# Shaping a minibinder for an Hpt domain-containing protein

The target is an Hpt domain-containing protein from Rhodocyclales: MPREPAPAPIESAVHFDPAALRHDLFDSTTALFNVLHTVHPWLADIRGQLRGAVDAGDTASIATICHKLRGGLAQLRASAAVDLVRQLEAACKADLNATLASDNSELLELEAELEALSAELAQFLALR

The starting minibinder is: MSKIEKKLEKLLEFIKDEDPFGYELFKEIYEAGKKHGSLEEAKERIERLAENFDFFREFFRENR

The two are predicted to dock like this:
Amino acid sequence: MPREPAPAPIESAVHFDPAALRHDLFDSTTALFNVLHTVHPWLADIRGQLRGAVDAGDTASIATICHKLRGGLAQLRASAAVDLVRQLEAACKADLNATLASDNSELLELEAELEALSAELAQFLALR
Amino acid sequence: MSKIEKKLEKLLEFIKDEDPFGYELFKEIYEAGKKHGSLEEAKERIERLAENFDFFREFFRENR
Repeated sequence: MPREPAPAPIESAVHFDPAALRHDLFDSTTALFNVLHTVHPWLADIRGQLRGAVDAGDTASIATICHKLRGGLAQLRASAAVDLVRQLEAACKADLNATLASDNSELLELEAELEALSAELAQFLALR
Repeated sequence: MSKIEKKLEKLLEFIKDEDPFGYELFKEIYEAGKKHGSLEEAKERIERLAENFDFFREFFRENR
């Protein structure tokens, strides 16, 4: 390889805070990666549920999915995603009978942030 | 088995199929706490992190 790979990205993550998560885990790097191995497929699954609920026009399901997302994203300290999902959850809860447009800009921003988070998780997991 | 250990194991069994991320996270905190001899601290961390989940927050309120 023409140069060393970047140092372990724990302190350099952009979309979540793996150093804070590792601290929660008694500074165990092994425990951190066990959790991240679960987080990555969890995030993929719930992203699919969100898109499916949006496509179905099921605003109550969107609100439920956002609530679940917010909890998990907060654990990761994924603050950008948390802010976006809180806004979307509040909008859905304000009128559960209204249909959220599938191209709603807040939804698309959230989906883009979750995609970036998922890619960053994959990069971390590739290091182990 | 201590009172704290029994409580944490009860929580983990309750959420096992409900929230795989929460289950894995709290399981790993619990196991690291057992290994390093700090189950009280593990419980406190789980309770603090659970503030972000209404289900977990209500569970701890009911089981205080």

All structures and outcomes here are computed predictions, not measurements.

## The binder's second and third helices

The first mutant swaps binder Leu25 to Ile, Ala42 to Leu and Asp54 to Asn. Leu25 rests against target Val35 and Gln75, Ala42 meets target Phe26, and Asp54 has no steady partner. So here's the deal with this mutant: it is predicted to bind far worse. Ile25 and Leu42 keep those partners, but binder Phe21, Glu24 and Glu28 each lose one, suggesting that the new shapes unsettle the second helix.

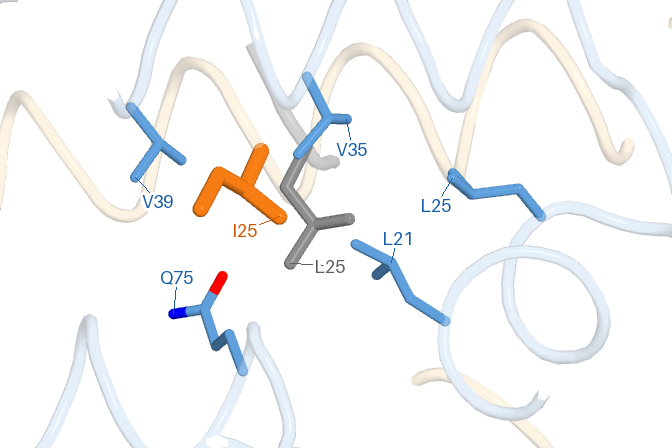
Binder Leu25 to Ile near target Val35 and Gln75, with the old side chain gray, the new one orange and target residues blue. Here and below, any dashes link polar atoms that lie close in one sampled model; the text follows the consensus of the predictions, so the two can differ.

Next come Pro20 to Ser in the second helix and Ala50 to Gly in the third. The old residues graze target Thr38 and Gln75, respectively. In this mutant, predicted recognition of the target is better, and it becomes the running best. Ser20 brushes target Thr38 and Trp42, while Gly50 has no lasting contact, which leaves the gain unexplained.

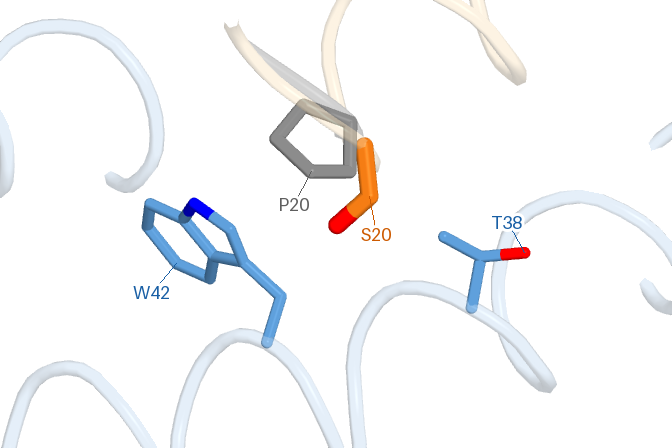
Binder Pro20 to Ser beside target Thr38 and Trp42.

On that background, Phe21 goes to Trp, Glu28 to Asp, Ala32 to Pro and Leu49 to Met. Phe21 nestles among target Val35, Val39, Trp42, Gly72, Gln75 and Leu76, a largely hydrophobic pocket. Glu28 hydrogen-bonds to target Asn34, Ala32 meets target Phe26, and Leu49 lies against target Asp24. Introducing these swaps is expected to lower binding sharply. No reliable bound arrangement emerges. Proline may disrupt the second helix, though its effect isn't isolated.

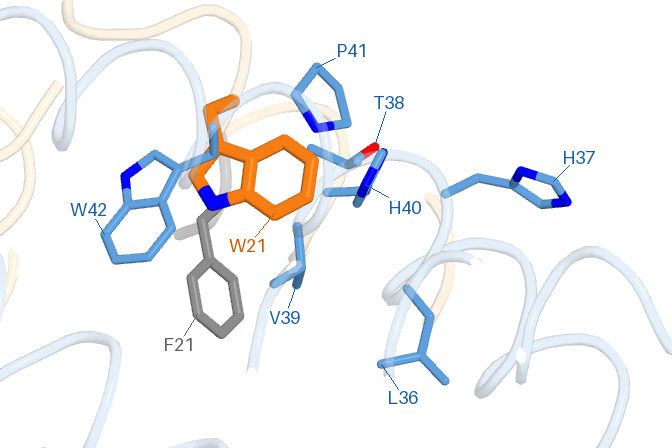
Binder Phe21 to Trp, laid onto the earlier design's pose, near target Thr38, Val39 and Trp42.

Another mutant pairs Asp19 to Glu with Asn52 to Arg. Asp19, in a loop, skims target Trp42 and Lys68, while Asn52 skims target Gly71, Ala74 and Gln75. Here's the deal with the pair: modelled binding is far worse. Glu19 gains a salt bridge to target Lys68 and Arg52 leans on target Ala74, so the contacts don't account for the drop.

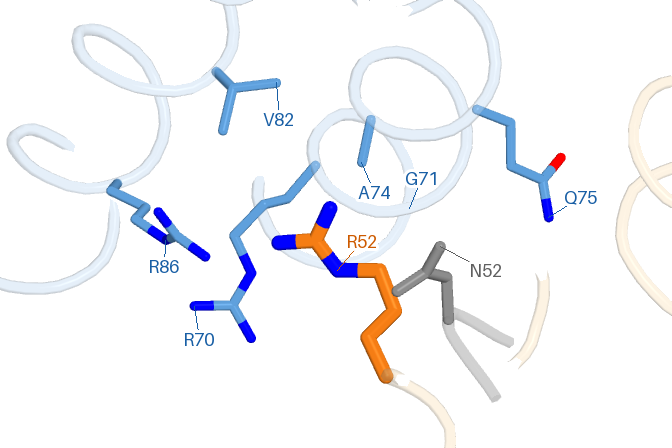
Binder Asn52 to Arg near target Arg70, Ala74 and Gln75.

In and just beyond the third helix, Glu41 goes to Gln, Arg45 to Phe, Asn52 to Asp and Phe53 to Asn. Glu41 and Arg45 touch target Phe26, and Arg45 also hydrogen-bonds to the backbone of target His23 and Asp24. Asn52 and Phe53 sit by target Gly71 and Gln75. In this mutant, computed recognition is far poorer, with no dependable placement on the target. Phenylalanine's side chain cannot supply arginine's hydrogen bonds, which may contribute.

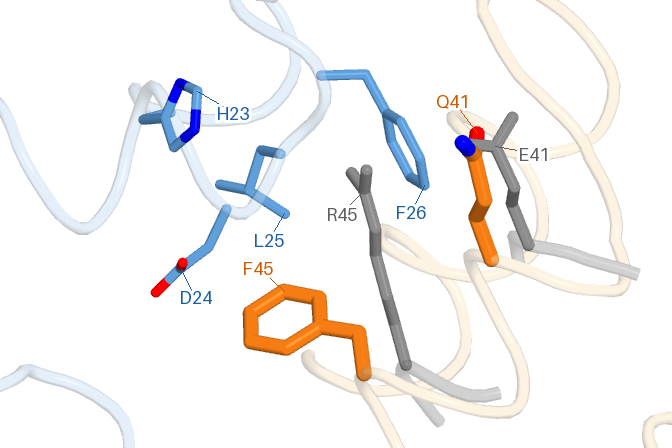
Binder Arg45 to Phe and Glu41 to Gln near target His23, Asp24 and Phe26.

## The target's Trp42 pocket and Phe26 loop

The next swaps are Phe21 to Trp, Leu25 to Ile, Leu49 to Gln and Phe53 to Gln. All four old residues contact target Gln75, Leu49 through its backbone. Introducing the set is predicted to weaken binding greatly. Trp21 keeps the pocket contacts and Gln49 hydrogen-bonds to target Asp24, but Gln53 lets go, and binder Asp54 loses a hydrogen bond to target His67. Lost hydrophobic packing at 49 and 53 is a plausible cost.

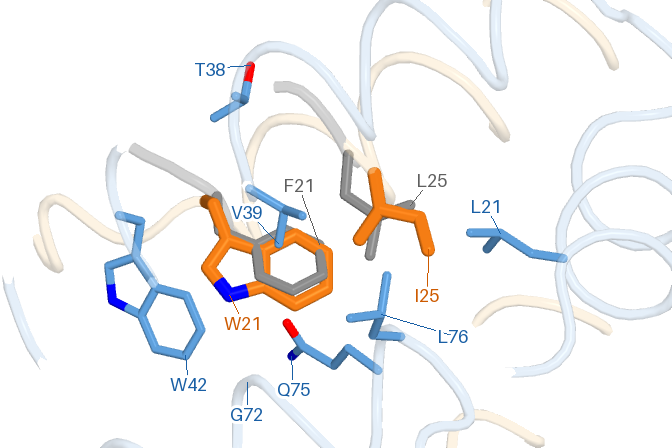
Binder Phe21 to Trp and Leu25 to Ile near target Val39, Trp42 and Gln75.

Now Asp19 goes to Phe, Ala32 to Gly and Glu41 to Met. Asp19 lies at the pocket's edge, while the other two touch target Phe26. The deal here is that predicted binding is worse. Met41 still meets that ring, but Gly32 hardly reaches it, and Phe19 only grazes target Trp42. Losing alanine's methyl group may cost both packing and helix stability.

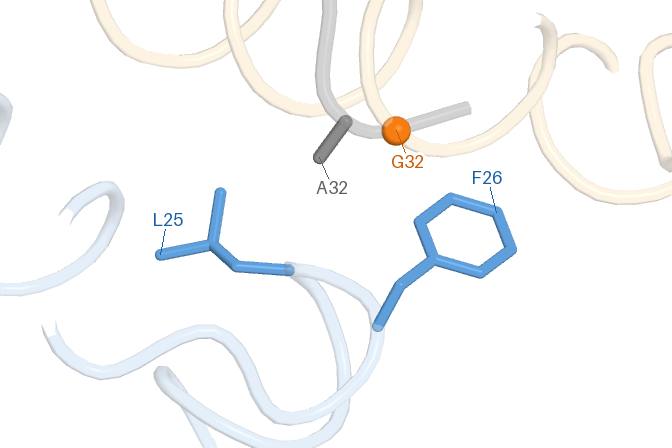
Binder Ala32 to Gly beside target Leu25 and Phe26.

Another set changes Phe21 to Leu, Ala32 to Asn, Arg45 to Gly and Asp54 to Glu. On the target, Phe21 fills the pocket, Ala32 and Arg45 flank Phe26, and Asp54 bonds to His67. In this mutant, modelled recognition is much poorer, and the binder's position is uncertain. A smaller pocket residue and the loss of arginine's side chain probably weaken two anchors at once.

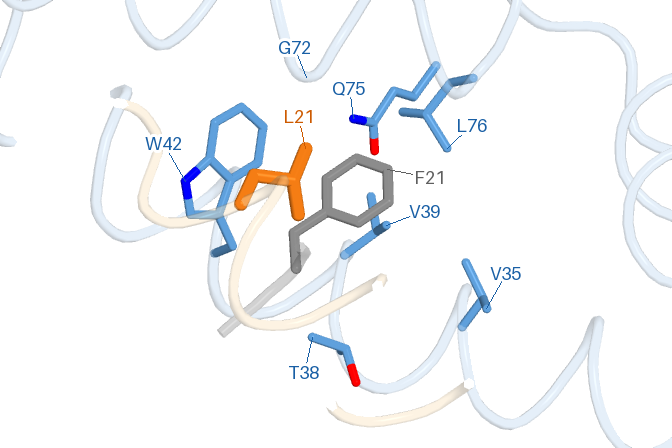
Binder Phe21 to Leu among target Val39, Trp42 and Leu76.

Glu18 to Phe, Glu28 to Tyr, Ala42 to Met and Arg45 to Asn come together. Glu18 brushes target Lys68, Glu28 lies on target Ala31, Asn34 and Val35, and the others touch target Phe26. Introducing them is expected to cut binding steeply. The model finds no convincing complex. Asparagine may be too short for arginine's hydrogen bonds, and tyrosine may crowd the target helix.

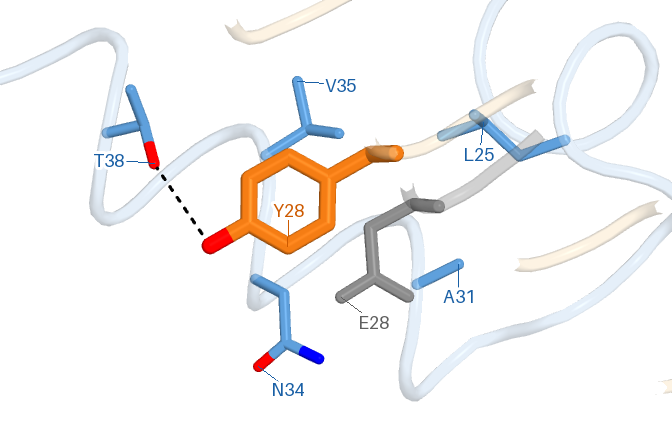
Binder Glu28 to Tyr facing target Ala31, Asn34 and Val35.

## Around target Asp24 and Gln75

This mutant carries Ser20 to Asp, Glu28 to Ile, Ala32 to Leu and Leu49 to Lys. On the target, Ser20 grazes Thr38, Glu28 bonds to Asn34, Ala32 meets Phe26, and Leu49 rests on Asp24. So here's the deal: it is computed to bind far worse. Lys49 forms a salt bridge with target Asp24 but approaches the positive target Arg77, and Ile28 gives up the hydrogen bond. Those costs may outweigh the new pairing.

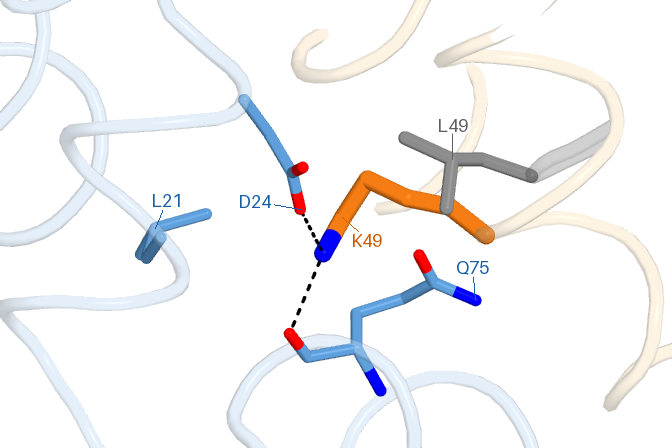
Binder Leu49 to Lys near target Leu21, Asp24 and Gln75.

Next are Glu18 to Phe, Asp19 to Arg, Glu41 to Arg and Asn52 to Phe. The first two lightly touch target Lys68, Glu41 contacts target Phe26, and Asn52 skims target Gln75 and its neighbors. In this mutant, predicted recognition is far poorer, and there is no trustworthy structure to inspect. Removing two acids near a lysine and adding an arginine could create repulsion.

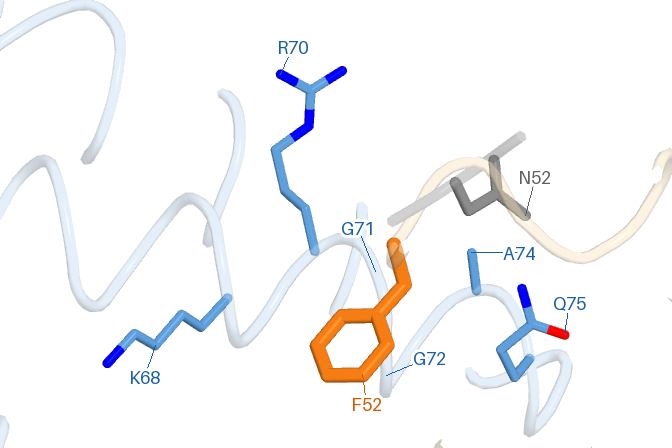
Binder Asn52 to Phe near target Gly71, Ala74 and Gln75.

Glu41 to Asn and Leu49 to Glu alter residues that lie against target Phe26 and Asp24, respectively. Introducing both is predicted to lower binding substantially. Asn41 retains its contact. Glu49 bonds to target Gln75 and pairs with target Arg77, but sits close to the negative Asp24. With opposite target charges nearby, either charge at 49 seems to meet a repelling neighbor, which neutral leucine avoids.

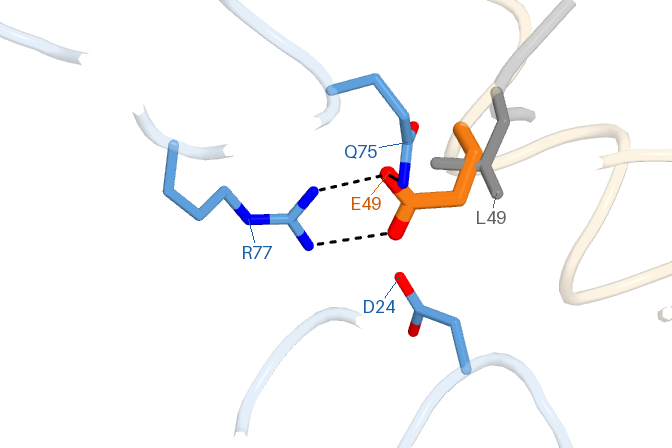
Binder Leu49 to Glu among target Asp24, Gln75 and Arg77.

Then His36 goes to Tyr and Arg45 to Gln. His36 just reaches target Phe26, while Arg45 lies on that ring and bonds to the backbone of target His23 and Asp24. The deal with this pair is worse predicted binding. Tyr36 grazes target Ser28, and Gln45 holds Asp24 but loses His23 and Phe26. Arginine's length and multiple hydrogen-bond donors probably suit this stretch better.

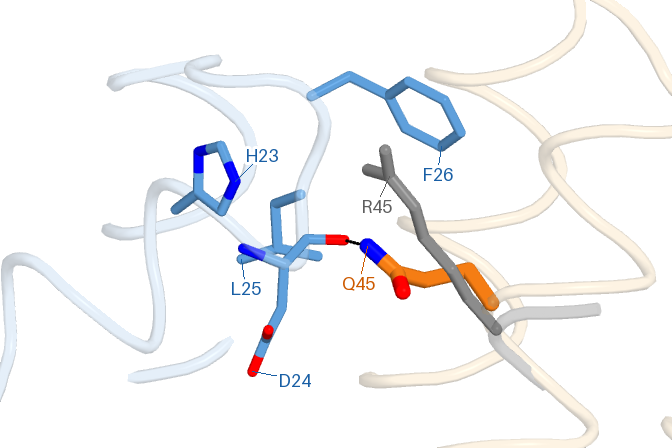
Binder Arg45 to Gln beside target His23, Asp24 and Phe26.

## From the target's Phe26 to Asn34

The next mutant combines Glu28 to Gln, Ala32 to Val and Ser38 to Ala. Glu28 bonds to target Asn34, Ala32 touches target Phe26, and Ser38, in a loop, has no regular partner. In this mutant, computed recognition is better, and all three swaps join the running best. Gln28 preserves glutamate's contacts without its charge, Val32 adds target Ser28, and Ala38 now meets Phe26. Snugger nonpolar packing around the ring is a likely benefit, though no swap can be credited alone.

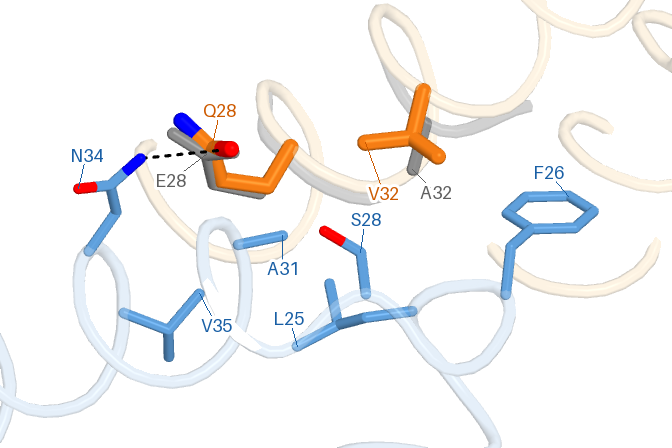
Binder Glu28 to Gln and Ala32 to Val near target Phe26, Ser28 and Asn34.

From there, Gln28 goes to Tyr and Arg45 to Ile. Both old side chains make hydrogen bonds, to target Asn34 and the target backbone respectively. Introducing these two is expected to reduce binding drastically, and the model cannot place the binder reliably. Isoleucine's side chain cannot hydrogen-bond and tyrosine has a very different shape from glutamine, so both polar attachments may be lost.

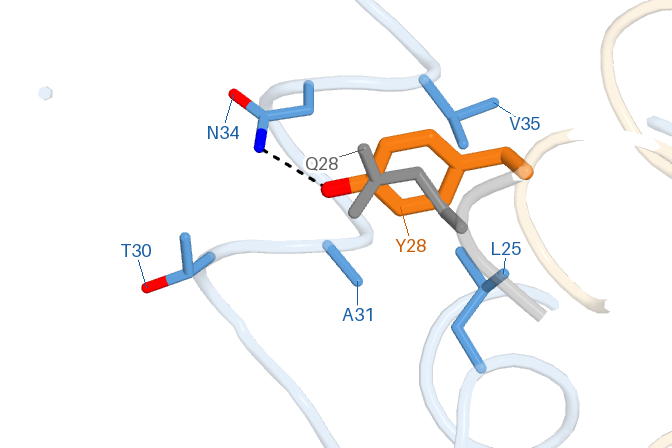
Binder Gln28 to Tyr near target Ala31, Asn34 and Val35.

## The pocket and its edge at target Lys68

Asp19 to Trp, Phe21 to Val and Glu41 to Leu change the residues at the pocket's edge, inside it and beside target Phe26. Here's the deal with this trio: it is modelled to bind far worse. Trp19 reaches target Gln75 and Leu41 keeps Phe26, but Val21 touches only target Trp42. Valine is probably too small to span the pocket.

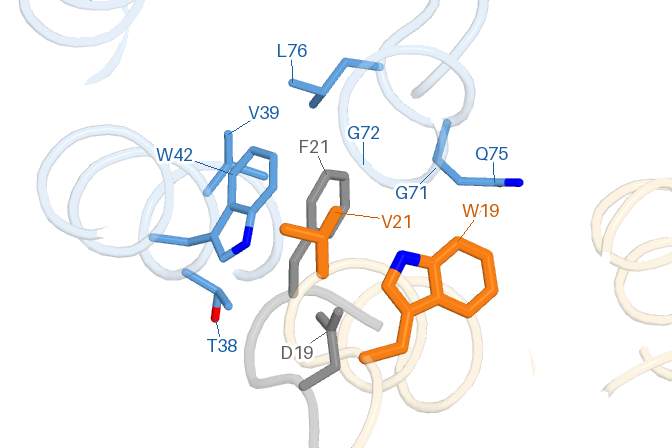
Binder Phe21 to Val and Asp19 to Trp near target Val39, Trp42 and Gln75.

Another mutant takes Phe21 to Met, Gln28 to Tyr, Val32 to Phe and Asp54 to Leu. The old residues engage the target's pocket, Asn34, Phe26 and His67, in that order. Its predicted recognition is much poorer. Met21 misses target Val35 and Leu76, the hydrogen bonds at 28 and 54 disappear, and binder Ala42 loses Phe26. These losses likely add up.

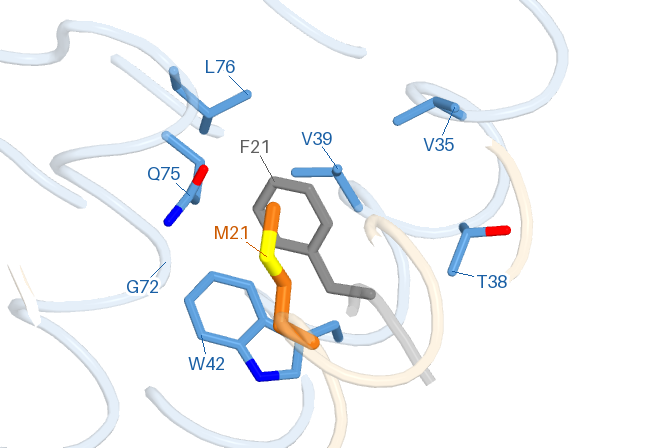
Binder Phe21 to Met among target Val35, Trp42 and Leu76.

Lys6 to Arg, Asp17 to Pro and Glu18 to Lys in the first helix come with Glu44 to Arg in the third. Only Glu18 reaches the target, brushing Lys68. Introducing these swaps is predicted to raise binding, and all are kept. Lys18 makes a backbone hydrogen bond to target Lys68, while the others still lack steady contacts. Proline might shape the nearby backbone for that bond, but the individual effects are unresolved.

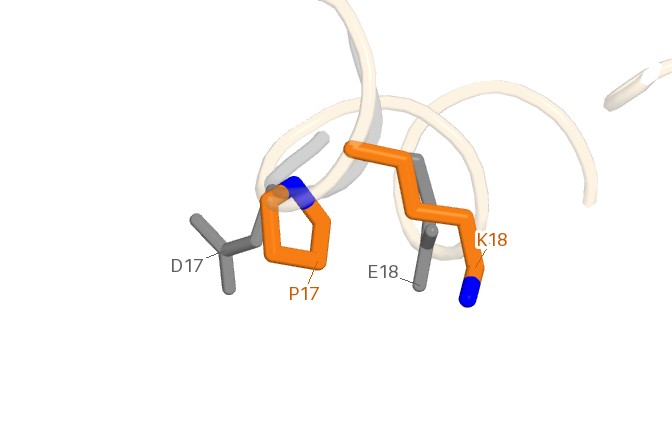
Binder Glu18 to Lys and Asp17 to Pro, with no target residue close enough to draw.

## The whole interface

The overall best design is predicted to bind far better than the start. It carries Lys6 to Arg, Asp17 to Pro, Glu18 to Lys, Pro20 to Ser, Glu28 to Gln, Ala32 to Val, Ser38 to Ala, Glu44 to Arg and Ala50 to Gly.

Its sequence is: MSKIERKLEKLLEFIKPKDSFGYELFKQIYEVGKKHGALEEAKRRIERLGENFDFFREFFRENR

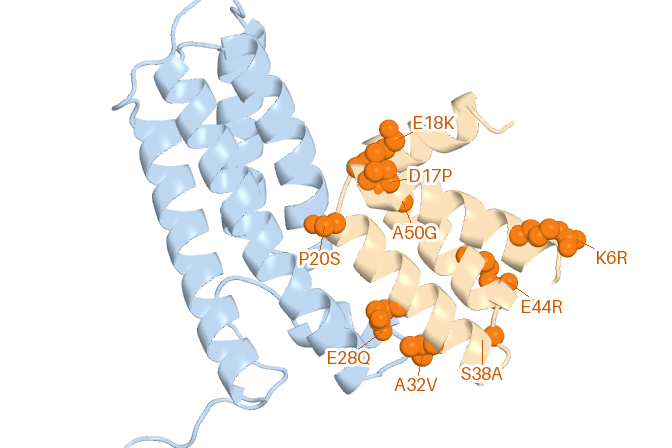
The final complex, with the target pale blue, the binder pale orange and side chains that differ from the start as orange spheres.

Because the swaps come in groups, preferences at single positions are inferences. The predictions favor phenylalanine at binder position 21 to fill the target's Trp42 pocket, with binder Leu25 and Phe53 against target Gln75. Around target Phe26, they favor compact nonpolar residues (Val32, Ala38 and Ala42) alongside Glu41. The preferred hydrogen bonds link binder Arg45 to the backbone of target His23 and Asp24, Gln28 to target Asn34, Asn52 to target Gln75, Asp54 to target His67, and the Lys18 backbone to target Lys68.

The predictions also favor uncharged leucine at 49, near target Asp24 and Arg77. They argue against either charge there, and against shrinking Phe21, replacing Arg45, putting tyrosine at 28 or glycine or proline at 32, and making Phe53 polar.